Side-chain recognition between a minibinder and an IRF-family protein

A tryptophan in a loop, accompanied by a histidine and several lysines and arginines, distinguished this site on the target, an IRF tryptophan pentad repeat domain-containing protein from Euteleostomi. Its partner was a two-helix minibinder of 66 residues.

Target sequence: LPPERTGGPLRLRDWLVAQIESGLYAGLRWEDPDKTLFRIPWKHAAKQGYQAQQDAALFRAWAVYKGKHLEGTDKEDPSTWKTRLRCALNKSMDFREVRERSQLDTSHPYKVYRLVGKEGRKEGRKEGREKEKKEKEKEKGQVLQ

Starting binder: MSALEREFDRAWARYEYGLDALLKRGLAEGWSPDEAVELEKQFEREHGPELDDLQRRIDEEQAAAQ

Here is the predicted structure of the unmutated complex.
């Protein structure tokens, strides 16, 4: 389990869910009512109209959270931040891109990912819902970088 | 949206998925995320000029159309 001393580094799954729920990142939102699919804006820096403060904000936030970007000290580098999150998503067992829902060839490109459940999670929660998620808390889909 | 803008969006989609596939392979081979950043920069040098050319042509088209 992640240590929790300095704000506790969450695994990517939990961190990203928190960012989706925050509503702070335009275009980052659930795709379905059951909160199993989400869209993540994925504009390339060469695209006309790109604004790093808006379009790279989520990627920056992950880099800051992981200690890979020290605000005020490290150079702003949106392409690096995006690549780090891309790699984390690609390596994580908790995420799988649903390419048929992703739309990268549009003026507002985005990817759609499914949150992959751990297979032990289907059993009944004979009880409180938090107790039925204990296996997830130990696990998986870890933060990769 | 003009035909040229649609062409740019399709070229960008090919670029993005090509890069994604390359990075997935690199990570499976044990590359660190920092090494992956350098690989992406190399990929951009190789494949970025097509996108730059398309963007320049879009800019010219928009300037002519006002």
């Amino acid at each position: 389990l992640p240590p929790e001393r300095t704000g506790g580094p969450l695994r990517l799954r939990d961190w990203l869910v928190a960012q989706i729920e925050s509503g702070l990142y335009a275009g980052l939102r659930w795709e379905d009512p059951d909160k199993t699919l989400f869209r993540i804006p994925w504009k390339h820096a060469a695209k006309q109209g790109y604004q790093a403060q808006q379009d790279a904000a989520l990627f920056r936030a992950w880099a800051v959270y992981k200690g890979k970007h020290l605000e005020g000290t490290d150079k702003e580098d949106p392409s690096t931040w995006k690549t780090r999150l891309r790699c984390a998503l690609n390596k994580s067992m908790d995420f799988r891109e649903v390419r048929e829902r992703s739309q990268l060839d549009t003026s507002h490109p985005y990817k759609v990912y499914r949150l992959v459940g751990k297979e032990g999670r289907k059993e009944g929660r004979k009880e409180g819902r938090e107790k039925e998620k204990k296996e997830k808390e130990k696990e998986k889909g870890q933060v990769l970088q | 949206m003009s035909a040229l803008e649609r062409e740019f969006d399709r070229a960008w989609a090919r670029y993005e998925y090509g890069l994604d596939a390359l990075l997935k392979r690199g990570l499976a081979e044990g590359w660190s995320p920092d090494e992956a950043v350098e690989l992406e920069k190399q990929f951009e040098r190789e494949h970025g000029p097509e996108l730059d050319d398309l963007q320049r042509r879009i800019d010219e088209e928009q300037a002519a159309a006002q």

Binding was never measured, and all structures and outcomes described here were computed predictions.

In the starting model, the binder's first helix lay against the target loops bearing W42, H44, K47, L104 and D105, and extended to target C87 and N90. The second helix met target T80, T83, R84 and R86. Each round altered the running best and was compared with it.

1. R10→N and A13→N together left predicted affinity about the same. On the first helix, binder R10 had only grazed target D105, and N10 found no lasting partner. Binder A13 had rested against target L104 and D105, whereas N13 merely brushed L104. New contacts elsewhere, including binder L23 against target R86, may have offset the loss. The starting design remained the running best.

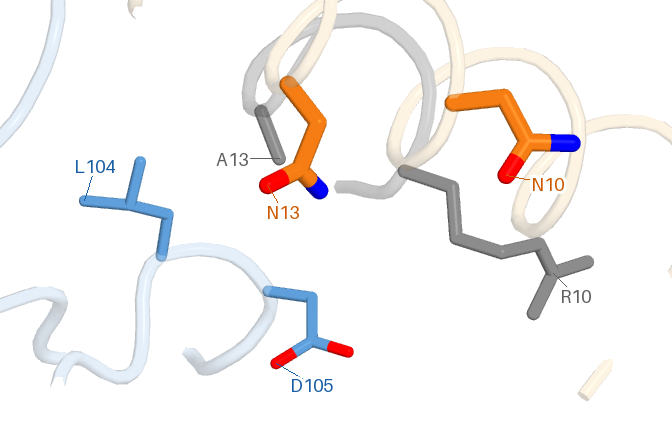
R10→N and A13→N near target L104 and D105, with old side chains in gray, new ones in orange and target residues in blue. Here and below, any dashes link polar atoms that lie close in one sampled model; the text follows the consensus of the predictions, so the two can differ.

2. D34→Y was disfavored by the calculation and was dropped. Binder D34, on the second helix, had formed a salt bridge with target R84, which a neutral tyrosine could not reproduce. The variant could not be placed reliably on the target, so the lost charge pair was only a plausible cause.

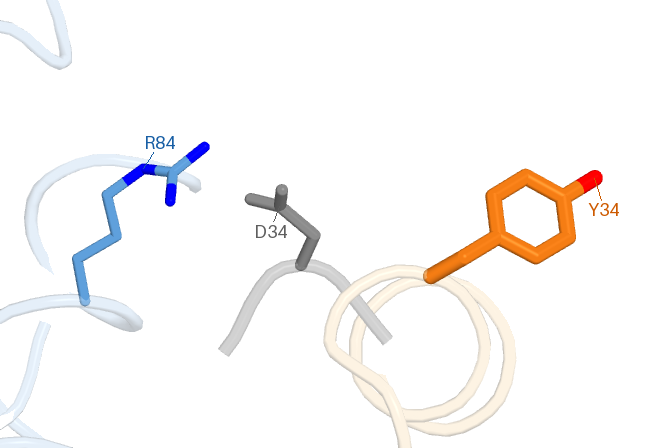
D34→Y beside target R84, with the variant laid onto the earlier design's pose.

3. A36→T made no appreciable difference to predicted binding and was not kept. Alanine and threonine alike sat at the edge of contact with target T83 and C87. The added methyl and hydroxyl groups apparently found little to engage from this point on the second helix.

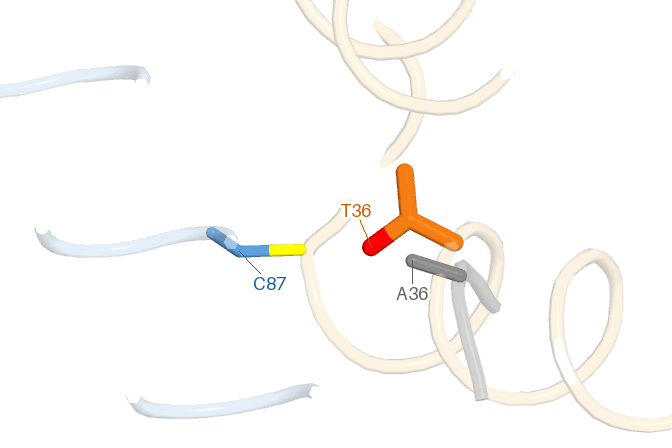
A36→T near target C87.

4. With E16→R, predicted affinity fell. In the middle of the first helix, binder E16 had made a hydrogen bond to target W42, lain against W42 and L104, and formed salt bridges with target R86 and K111. Arginine would bring positive charge between those basic residues, so repulsion was a likely explanation, although no dependable structure emerged to show it. The glutamate stayed.

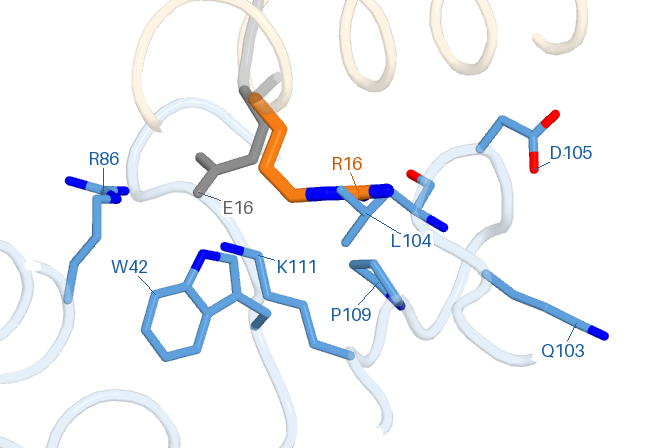
E16→R among target W42, R86, L104 and K111, with the variant superimposed on the earlier pose.

5. Combining E16→G with L27→Y gave weaker predicted binding, and both were discarded. Glycine removed the carboxylate that had engaged target W42, R86 and K111, and it generally destabilizes helices. Tyrosine replaced a first-helix leucine that had touched target C87. The binder's placement was uncertain and the two effects could not be separated, but the result was consistent with a need for glutamate at position 16.

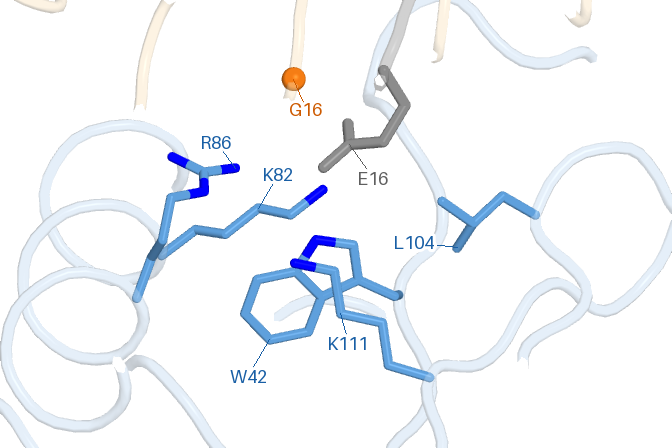
E16→G with target W42, K82, R86, L104 and K111.

6. Y17→W was essentially neutral in the calculation. On the first helix, binder Y17 had lain against target E97, R99 and L104 and made a hydrogen bond to E97. Tryptophan covered the same residues without that bond, suggesting that the hydroxyl was dispensable. The running best kept its tyrosine.

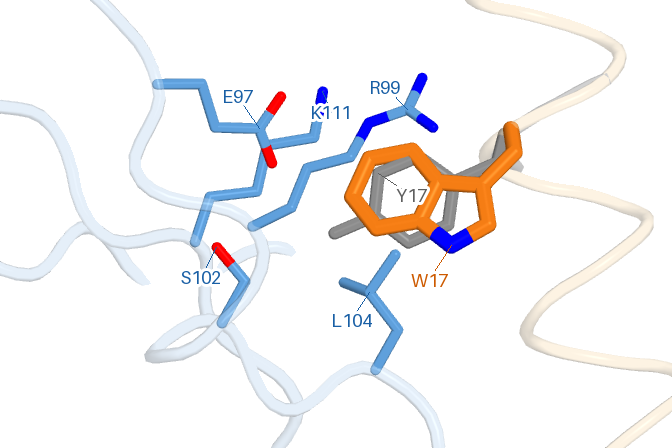
Y17→W near target E97, R99 and L104.

7. After L23→Y and L27→I, predicted affinity held roughly level. Binder L23 had only skimmed target T83 and R86, while the longer Y23 reached target C87. One helical turn away, I27 gave up the contact that L27 had made with that cysteine, and binder V37 parted from target T80. One contact may simply have stood in for another, and neither substitution was retained.

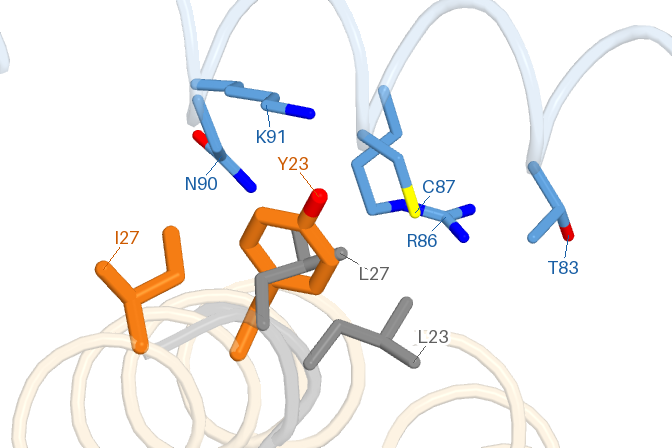
L23→Y and L27→I facing target T83, R86, C87, N90 and K91.

8. The pair E16→R and D20→V was disfavored and set aside. Binder D20, a turn beyond E16, had formed salt bridges with target R99 and K111 and a hydrogen bond to target N90, though it also lay near the target's acidic E97. The variant, which had no trustworthy bound arrangement, thus lacked both acids facing this basic patch. Because E16→R had been disfavored alone, the valine's share was unknown.

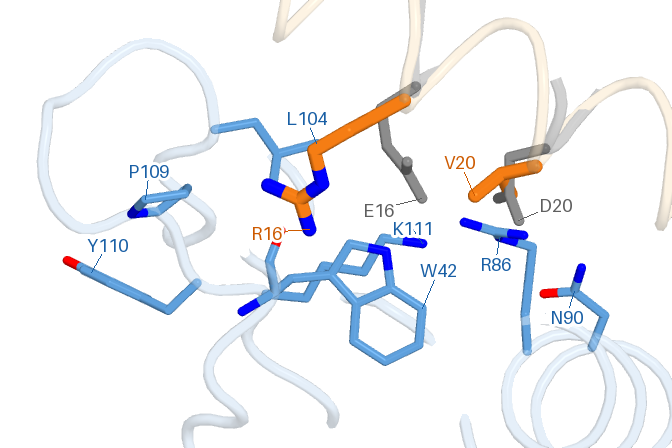
E16→R and D20→V near target W42, R86, N90 and K111, with the variant overlaid on the earlier pose.

9. With W12→E, predicted affinity rose sharply. Binder W12, on the first helix, had simply leaned on target H44. Glutamate preserved that contact while adding a hydrogen bond to the H44 backbone and a salt bridge with target K47, so a carboxylate appeared to suit this polar loop much better than a large ring. Nearby, binder E5 gained a hydrogen bond to target Q48 and binder F8 reached target A46, while binder Y17 lost touch with target E97. This variant became the running best.

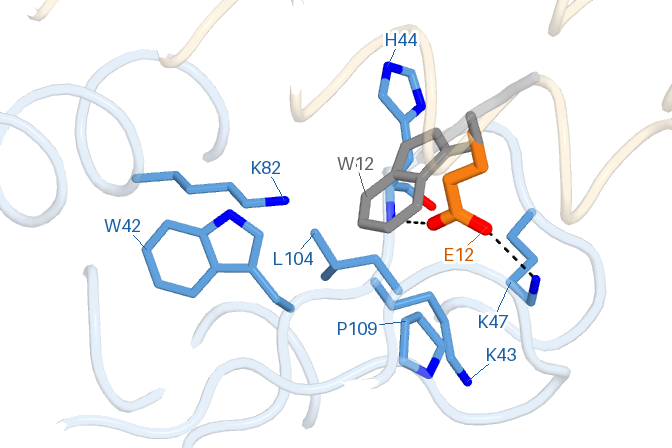
W12→E beside target W42, H44 and K47.

10. E12→R made predicted binding far weaker. Arginine held no stable contact with the target, forfeiting the interactions with target H44 and K47. The links from binder E5 to target Q48 and from binder E16 to target K111 also disappeared. A positive side chain was probably repelled by K47, and E12 was retained.

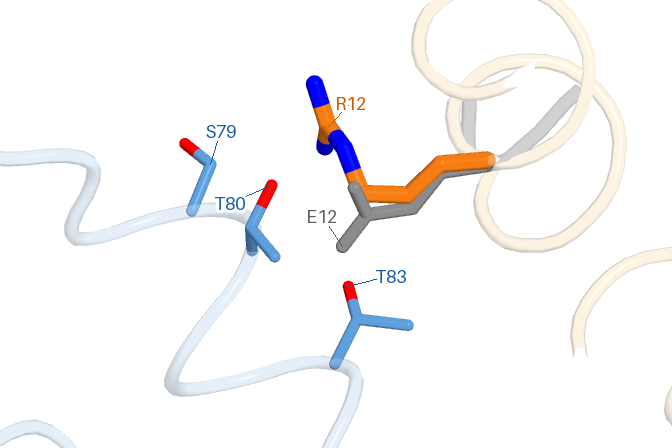
E12→R with target S79, T80 and T83, the old binder being laid onto the new pose.

11. Y17→F left the prediction about where it had been and was not adopted. In the running best, binder Y17 touched target R99 and L104, whereas phenylalanine touched only L104. Together with round 6, this suggested that several aromatic rings could serve against that leucine.

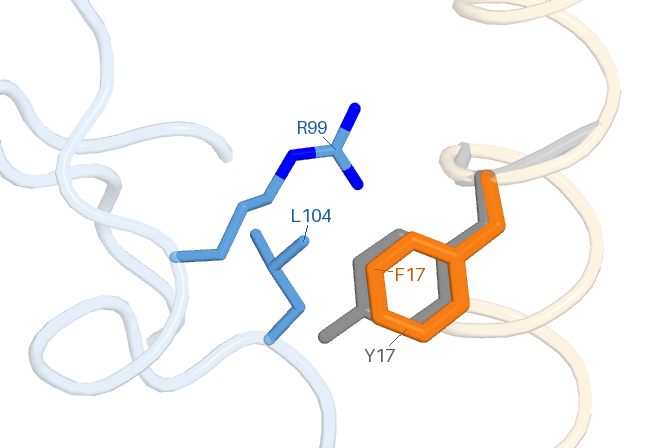
Y17→F next to target R99 and L104.

12. F8→L was strongly disfavored by the calculation. Near the start of the first helix, binder F8 had rested on target A46 and K47, but leucine made no persistent contact. The hydrogen bonds from binder E12 to the target H44 backbone and from binder E5 to target Q48 were lost too, and new polar contacts with target K82 and E97 did not compensate. The broad ring may have helped seat this end of the helix against the loop, and it stayed in the running best.

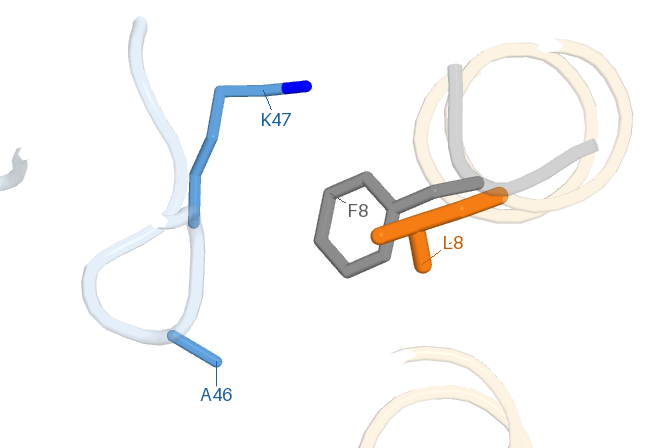
F8→L beside target A46 and K47.

13. D9→N together with A36→Q gave stronger predicted binding, and both were carried forward. At binder position 9, a salt bridge with target K47 became a hydrogen bond, while contact with target D105 and T106 persisted. Removing a negative charge beside D105 may have eased repulsion. On the second helix, Q36 settled against target C87, which alanine had scarcely reached. Binder L23 also gained contact with target C87 and N90, although some interactions lapsed, including a salt bridge from binder D20 to target R86. Neither substitution was tested alone, so the credit could not be divided.

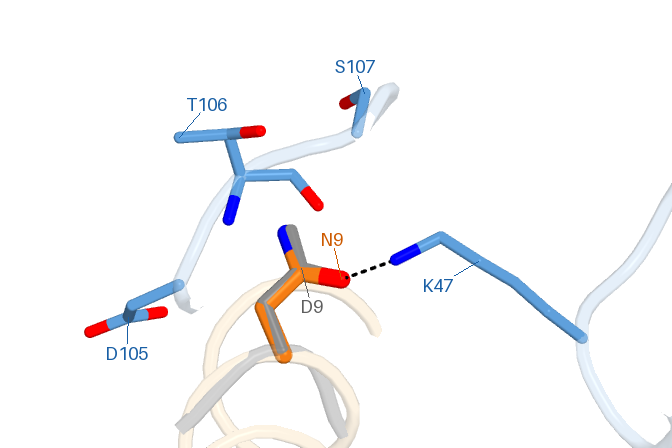
D9→N near target K47, D105, T106 and S107.

14. E40→A raised predicted affinity and gave a new running best. Binder E40, on the second helix, had made a hydrogen bond to target T83 and a salt bridge with target R86, whereas alanine merely sat against T83. Those local losses did not explain the gain. However, binder E16 exchanged its salt bridge with target K111 for one with target K82 and acquired a backbone hydrogen bond with R86, so the smaller residue may have allowed a better fit nearby.

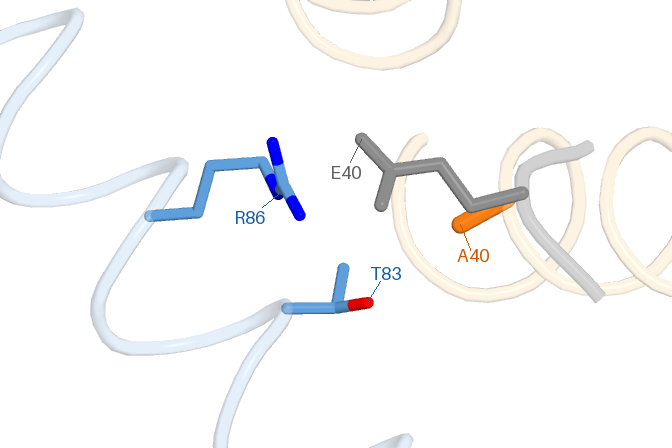
E40→A facing target T83 and R86.

15. When E12→F was paired with E44→Y, predicted affinity fell, and neither was kept. Binder F12 touched target W42, H44, L104 and P109, but could not supply glutamate's hydrogen bond to the H44 backbone or its salt bridge with target K47. Binder position 44, on the second helix, remained peripheral, grazing target H44 in place of S79 and T83. Rounds 9 and 10 pointed to the lost acid at position 12 as the likelier cause, though this round did not isolate it.

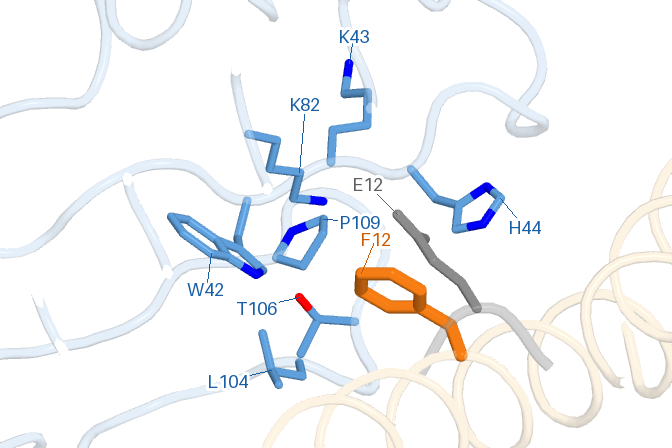
E12→F among target W42, H44, L104 and P109.

16. M1→S had no evident effect on predicted binding. The binder's terminal methionine had only flicked past target S107, and serine had no regular partner. The position seemed to lie outside the working interface, and the running best was unchanged.

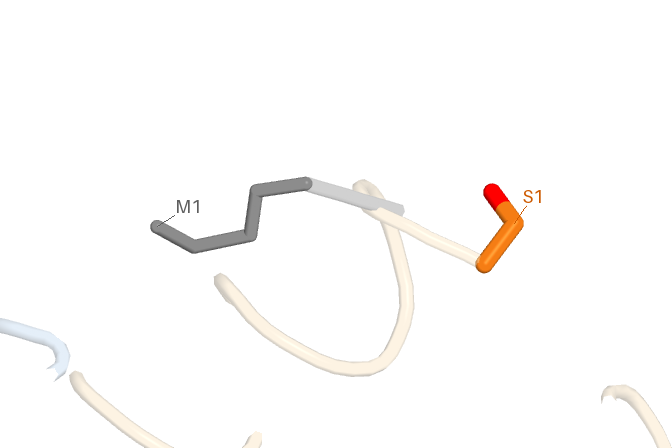
M1→S with the old binder laid onto the new pose and no target residue close enough to be drawn.

17. N9→R was neither favored nor disfavored, so N9 stayed. Arginine lost the hydrogen bond to target K47 and placed a like charge near it, but kept contact with target D105 and T106 and extended to S107. Gains and losses may have balanced at a position flanked by both a basic and an acidic target residue.

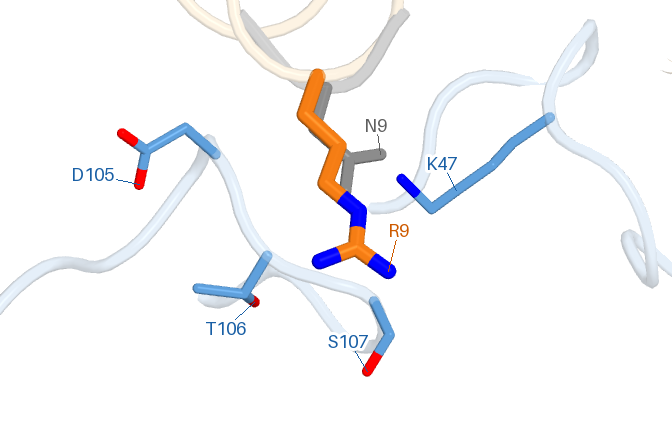
N9→R with target K47, D105, T106 and S107.

18. F8→E combined with L51→F weakened predicted binding and was not carried forward. Binder E8 still touched target K47 and made a hydrogen bond to the target Q48 backbone, but no longer covered target A46. On the second helix, F51 added A46 to leucine's contact with target H44. Farther away, binder E16 lost its salt bridge with target K82. As in round 12, removal of the ring at position 8 may have been responsible, but an effect of F51 could not be excluded.

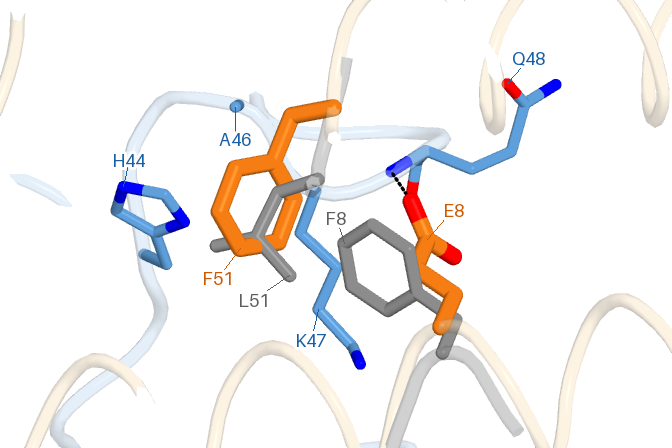
F8→E and L51→F around target H44, A46, K47 and Q48.

The best design of the series was that of round 14, carrying D9→N, W12→E, A36→Q and E40→A. Its predicted binding was far stronger than that of the start, and its interface was modelled with confidence.

Final binder: MSALEREFNRAEARYEYGLDALLKRGLAEGWSPDEQVELAKQFEREHGPELDDLQRRIDEEQAAAQ

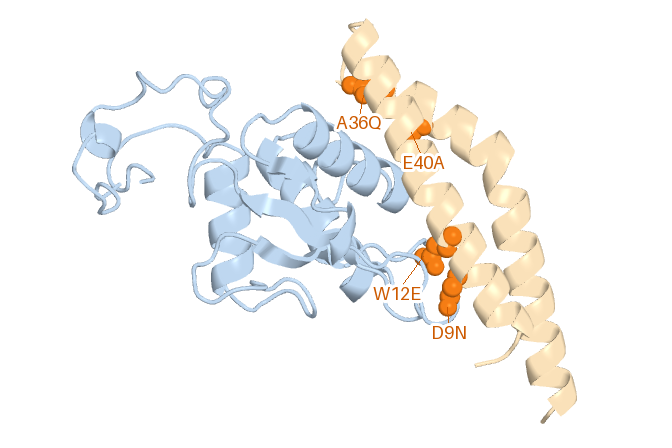
The whole final complex, with the target in pale blue, the binder in pale orange and the side chains that differ from the start as orange spheres.

Overall, the predictions favored a binder whose first helix offered well-placed acids to the target's basic surface. They favored glutamate at position 12 for target H44 and K47, glutamate at 16 for target W42 and its basic neighbors, and phenylalanine at 8 against target A46 and K47. On the second helix, aspartate at 34 was preferred to tyrosine opposite target R84. Binder D20 also formed salt bridges, though its contribution was never isolated.

Acid was not favored everywhere: alanine was preferred to glutamate at binder position 40, beside target T83, and neutral amides at 9 and 36 were favored as a pair. Position 17 accepted each aromatic residue tried, and the substitutions at 1, 10 and 13 mattered little. The changes to avoid, according to the calculation, were positive charge at 12 or 16, an aromatic ring in place of the acid at 12, loss of the ring at 8, and removal of the acids at 16 or 34.